Side-chain swaps in a minibinder against a bacterial PhnA domain protein

The starting design was a 63-residue minibinder that laid two helices against its target, a bacterial PhnA protein N-terminal proteobacterial domain-containing protein. All the structures and binding effects described here came from computation, not from experiment.

Target sequence: MAKGREKHQARLDAIGLLGKDLARRADKKCELCEGKGDLRPYDTAPDEEPSLDTIALFCADCRARLDGRDDPPETLRFLEIAIWNEHPPVQSSARTLIRRVDAPWARAALDML

Starting binder sequence: SVPELREEHRKAPYSAWKLIYDMRMEVLKNGGDQELLELIEKLSEKVVEPTKIIKAIIDKLEQ

Along the binder's first helix, Pro13, Tyr14, Trp17, Lys18 and Tyr21 covered a largely hydrophobic target surface built from Phe78, Ile81, Trp84 and Met112. From the second helix, Val48, Thr51, Lys52 and Lys55 gathered around the target's C-terminal end. Salt bridges joined binder Lys18 to target Glu34, binder Arg24 to target Glu80, and binder Glu41 to target Arg77. Each trial made one swap in the best design so far, called the reference, and was judged against it.

Trial 1 was R24L, in the first helix. Binder Arg24 paired with target Glu80 while lying near the like charge of target Arg77. The variant was predicted to bind far worse and could not be placed reliably on the target. Leucine removed the possible repulsion, but losing the salt bridge probably cost much more.

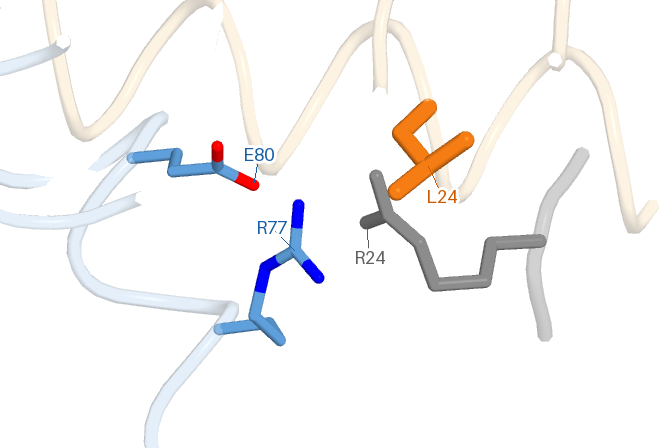
R24L laid onto the reference pose, with the old side chain in gray, the new one in orange, and target Arg77 and Glu80 in blue. Only one of the repeated predictions is pictured each time, with dashes for its possible hydrogen bonds; the text counts only contacts that most of the models share.

Trial 2, E41L, replaced the glutamate in the binder's second helix that paired with target Arg77. The result was a large predicted loss, with no dependable binding arrangement. Leucine cannot offset an arginine's charge, which suggested that this pair helped hold the second helix against the target.

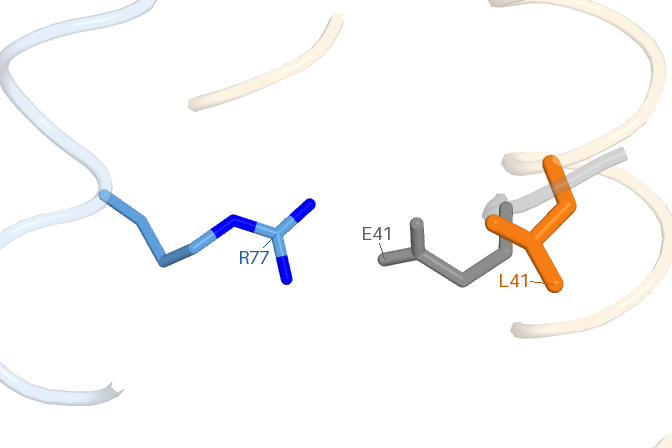
E41L beside target Arg77.

Trial 3 was V48I, further along the second helix, where the valine rested against target Met112. This design was expected to be a stronger binder, and it became the reference. Ile48 touched the same methionine and found no new partner, so its extra carbon may simply have filled the space there more snugly. All later variants carried this swap.

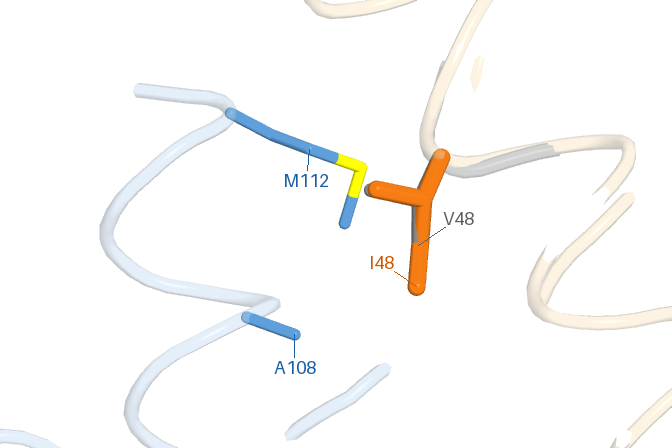
V48I with target Ala108 and Met112.

Trial 4, Y21V, changed the first-helix tyrosine that lay across target Arg77, Phe78 and Ile81. It was predicted to bind far worse, and no trustworthy complex emerged. A short, branched valine probably could not cover the surface that the flat ring had spanned.

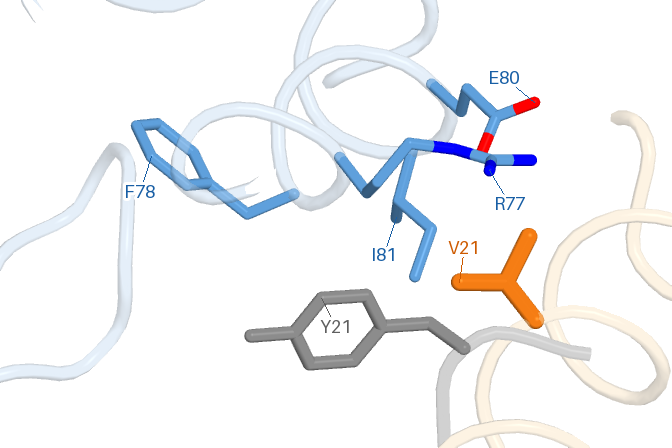
Y21V among target Arg77, Phe78, Glu80 and Ile81.

Trial 5 was R24Q, at the binder arginine that bridged to target Glu80 beside Arg77. It brought a large predicted loss and left the binder's placement uncertain. Glutamine can donate hydrogen bonds but is shorter and uncharged, so polarity alone was apparently not enough for Glu80.

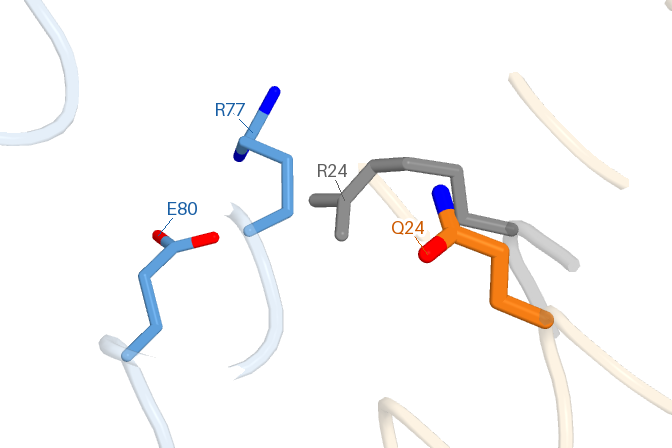
R24Q near target Arg77 and Glu80.

Trial 6, K18E, reversed the charge of the first-helix lysine that paired with target Glu34 and leaned on Ile81. Predicted binding was about the same, and the reference kept its lysine. Glu18 still touched Ile81 but now put a negative charge near Glu34. The salt bridge to that target loop therefore seemed to contribute little, perhaps because water screened the charges.

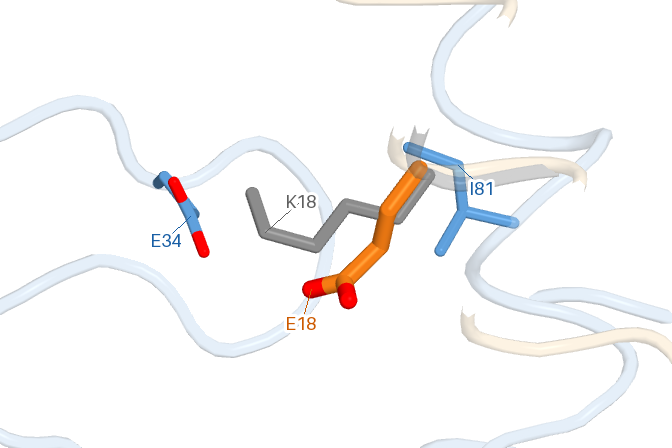
K18E with target Glu34 and Ile81.

Trial 7 was Y14H, at a first-helix tyrosine touching target Ile81, Trp84 and Asn85. The prediction was essentially unchanged, and the swap was not kept. His14 stayed against Ile81 and Trp84 but gave up Asn85. A smaller aromatic ring appeared able to supply the packing that mattered.

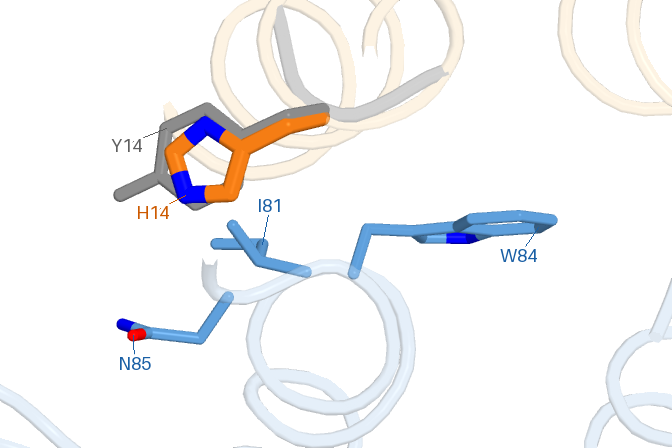
Y14H alongside target Ile81, Trp84 and Asn85.

Trial 8, W17I, altered the middle of the interface, where the binder's tryptophan met target Glu80, Ile81, Trp84 and Met112. The variant was expected to be a much weaker binder. Ile17 retained all those partners except Ile81. Elsewhere, binder Tyr14 left target Asn85, binder Lys18 lost its bridge to target Glu34, and binder Thr51 came off target Trp84, although binder Arg24 gained packing against target Arg77. Trading a flat ring for a branched chain seemed to have shifted how both helices sat.

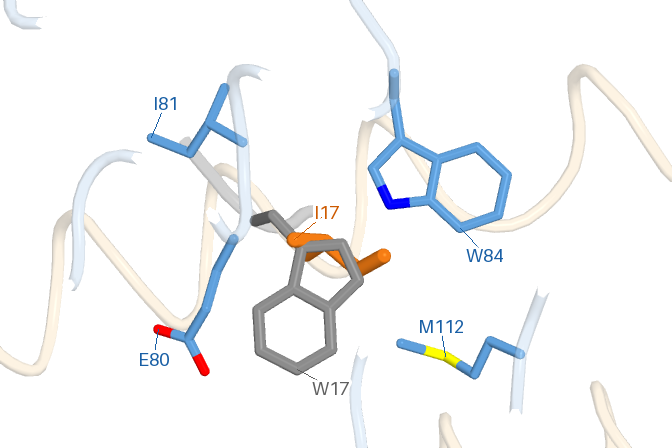
W17I amid target Glu80, Ile81, Trp84 and Met112.

Trial 9 repeated R24L, now with Ile48 present, again replacing the arginine next to target Glu80 and Arg77. It was predicted to bind far worse, with no well-defined position on the target. Whatever Ile48 added evidently could not make up for the missing arginine.

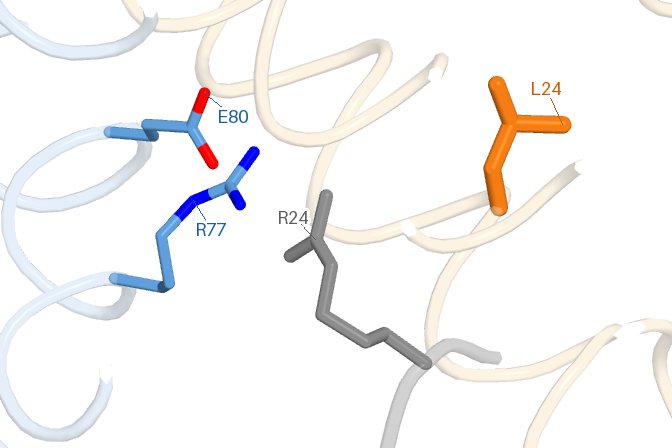
R24L overlaid on the reference pose, with target Arg77 and Glu80.

Trial 10 was K18Y, putting a ring in place of the lysine that contacted target Glu34 and Ile81. The outcome was a large predicted loss, and the complex was too uncertain to show new contacts. The broken salt bridge was an unlikely explanation, since K18E had broken it too. More plausibly, the bulky, rigid tyrosine did not fit where a slender, flexible chain did.

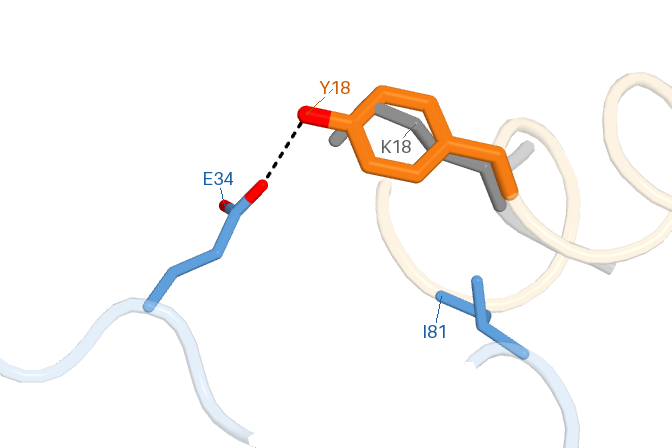
K18Y next to target Glu34 and Ile81.

Trial 11, R24E, reversed the charge of the binder residue that paired with target Glu80 and sat close to Arg77. This variant was expected to be a far weaker binder, and it found no convincing way to dock. In principle a glutamate could have paired with Arg77, but it also faced repulsion from Glu80, which appeared to be the more important neighbor.

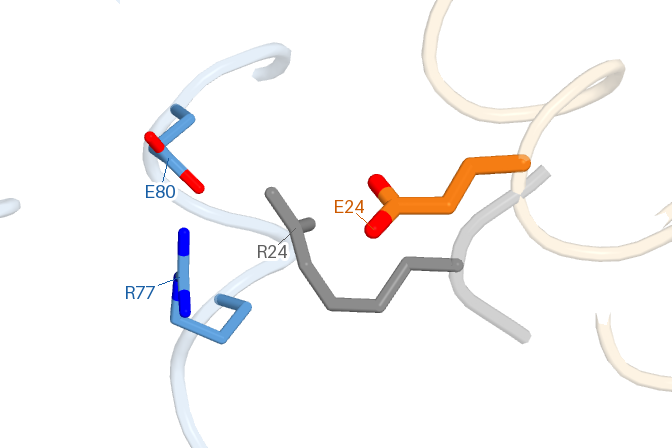
R24E with target Arg77 and Glu80.

Trial 12 was M25Q, at a first-helix methionine that made no consistent contact with the target. Predicted binding stayed about level, and the reference stood. Gln25 did not engage the target either, which probably explained why a more polar side chain made so little difference right next to binder Arg24.

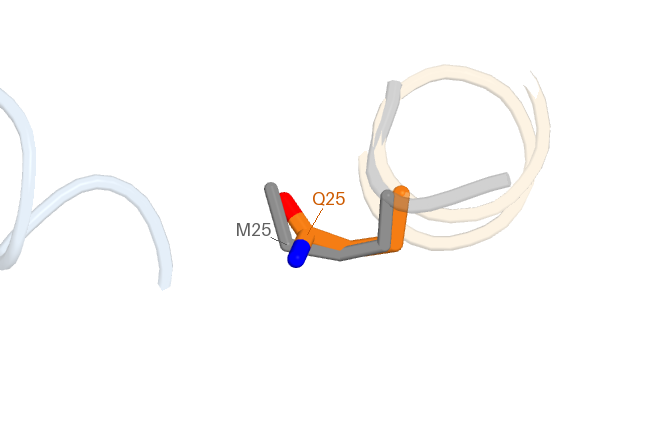
M25Q, with no target residue near enough to be drawn.

Trial 13, Y14D, replaced the tyrosine resting on target Ile81, Trp84 and Asn85. It was predicted to bind much worse, and the binder's position could no longer be assigned with confidence. Since histidine had been tolerated, the likely trouble was the loss of the ring, the arrival of a charge beside hydrophobic side chains, or both.

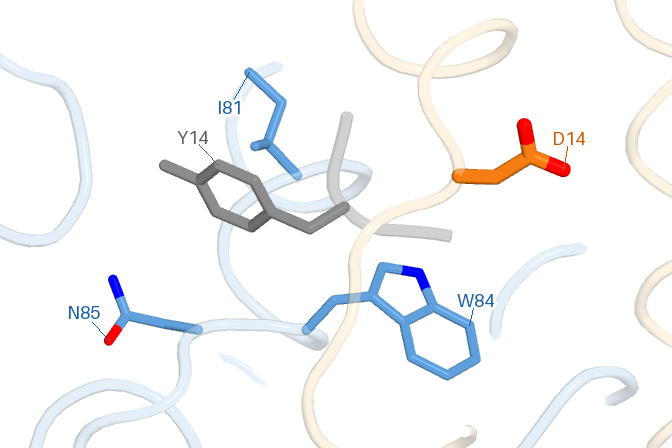
Y14D superimposed on the reference pose, with target Ile81, Trp84 and Asn85.

Trial 14 was Y21H, at the tyrosine spanning target Arg77, Phe78 and Ile81. This was a predicted loss, though a milder one than with valine. His21 held on to Phe78 and Ile81 but no longer reached Arg77, and binder Asp22 came close to the like charge of target Glu34. The smaller ring seemed to do only part of the tyrosine's job, and the new repulsion may have added to the cost.

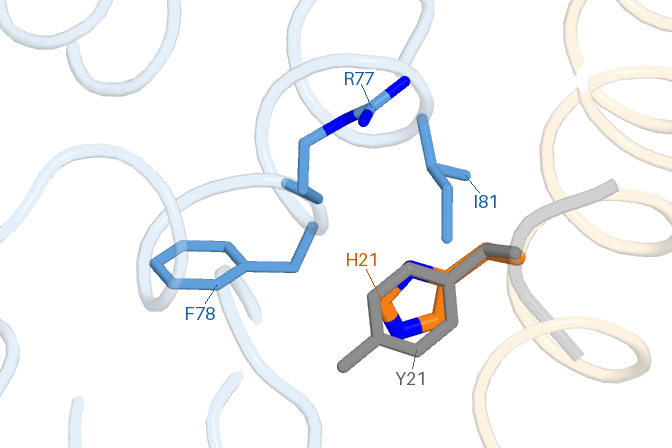
Y21H with target Arg77, Phe78 and Ile81.

Trial 15, Y21I, put isoleucine in place of that same tyrosine over target Arg77, Phe78 and Ile81. The design was expected to be a much weaker binder and gave no reliable complex. Both branched hydrophobic residues had now fared worse than the more polar histidine, suggesting that ring shape and reach counted for more here than greasiness.

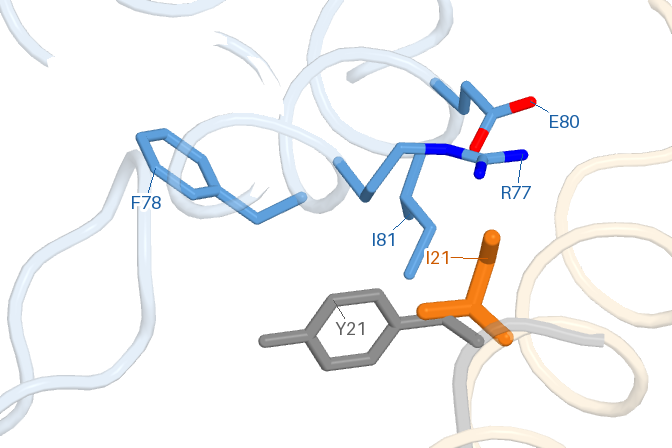
Y21I near target Arg77, Phe78, Glu80 and Ile81.

Trial 16 was R24N, exchanging the arginine by target Glu80 and Arg77 for a short amide. It produced a large predicted loss, with the binding geometry unresolved. Hydrophobic, neutral polar and acidic replacements had all behaved alike, pointing to a need for a long, positively charged partner for Glu80.

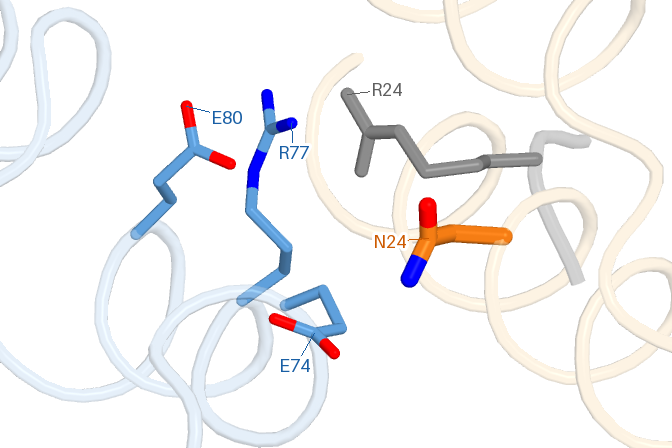
R24N with target Glu74, Arg77 and Glu80.

Trial 17, W17L, changed the central binder tryptophan that touched target Glu80, Ile81, Trp84 and Met112. The variant was predicted to bind far worse. Leu17 reached only Trp84. Leucine suits a helix well, so poor coverage of this part of the target was a likelier cause than damage to the binder's fold.

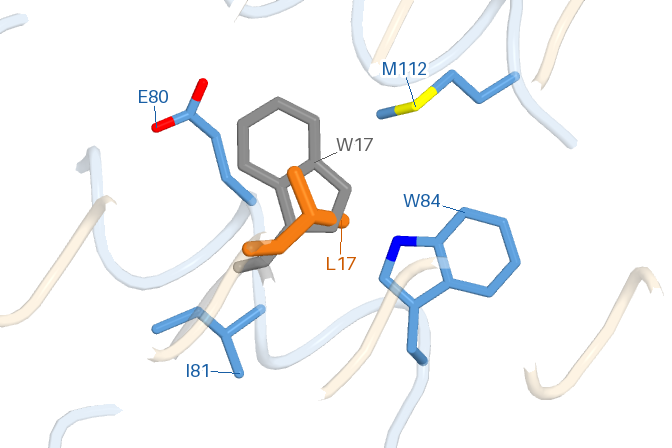
W17L among target Glu80, Ile81, Trp84 and Met112.

Trial 18 was E41W, at the second-helix glutamate salt-bridged to target Arg77. It was expected to be a far weaker binder, and no credible docked arrangement remained. Tryptophan can stack against arginine, but nothing suggested that it did so here. Together with E41L, this implied that Arg77 was better served by an opposite charge than by a hydrophobic neighbor.

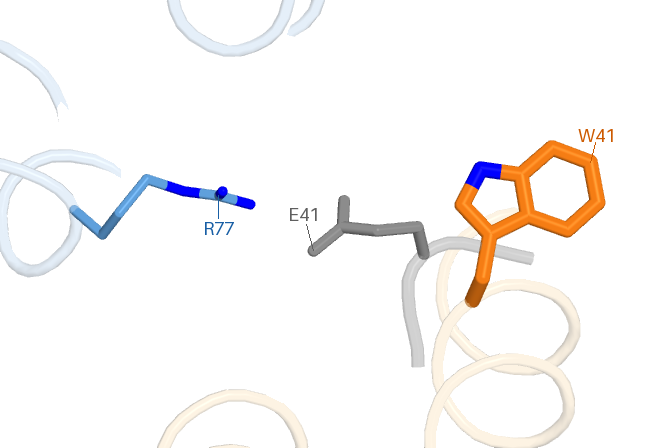
E41W beside target Arg77.

Trial 19, W17F, put phenylalanine in place of the tryptophan contacting target Glu80, Ile81, Trp84 and Met112. The result was a large predicted gain, and this design became the reference. Phe17 kept Glu80, Ile81 and Met112 but let go of Trp84. That target tryptophan instead gained packing from binder His9 and Arg10, and Arg10 also hydrogen-bonded to its backbone. A reasonable reading was that phenylalanine preserved the Ile81 contact that isoleucine and leucine had lost, while its smaller ring let the early part of the first helix close in around Trp84.

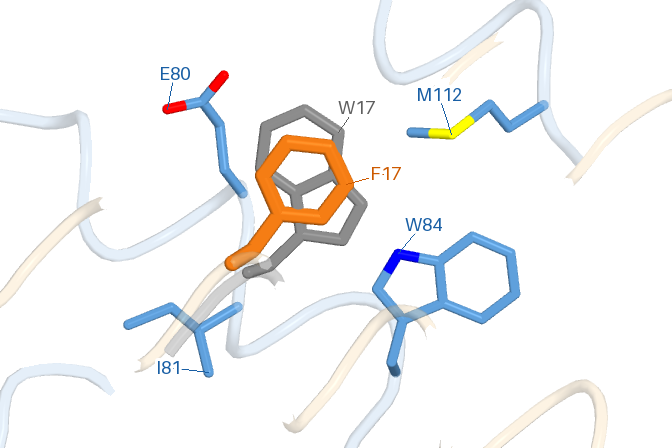
W17F with target Glu80, Ile81, Trp84 and Met112.

The best design overall was W17F/V48I. It was predicted to bind far better than the starting design, and its interface was modelled with confidence.

Final binder sequence: SVPELREEHRKAPYSAFKLIYDMRMEVLKNGGDQELLELIEKLSEKVIEPTKIIKAIIDKLEQ

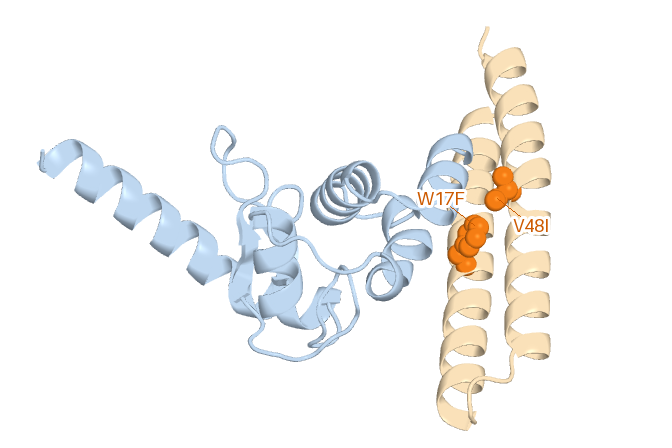
The whole final complex, with the target in pale blue, the binder in pale orange and the W17F/V48I side chains as orange spheres.

For this target, the predictions favored a row of aromatic rings on the binder's first helix, meeting around target Ile81. Phenylalanine was the best residue tried at binder position 17, tyrosine was best at 21, and either tyrosine or histidine served at 14. On the second helix, isoleucine at 48 was preferred to valine against target Met112. The predictions also favored keeping binder Arg24 opposite target Glu80 and binder Glu41 opposite target Arg77, since every replacement at either position was a large predicted loss.

The changes to avoid, by the same predictions, were branched aliphatic side chains at binder positions 17 and 21, aspartate at 14, and a bulky ring at 18. Position 18 accepted a flexible chain of either charge, and position 25 took glutamine as readily as methionine. Both predicted gains came from conservative swaps that adjusted the size of a hydrophobic side chain while leaving the charge pairs intact.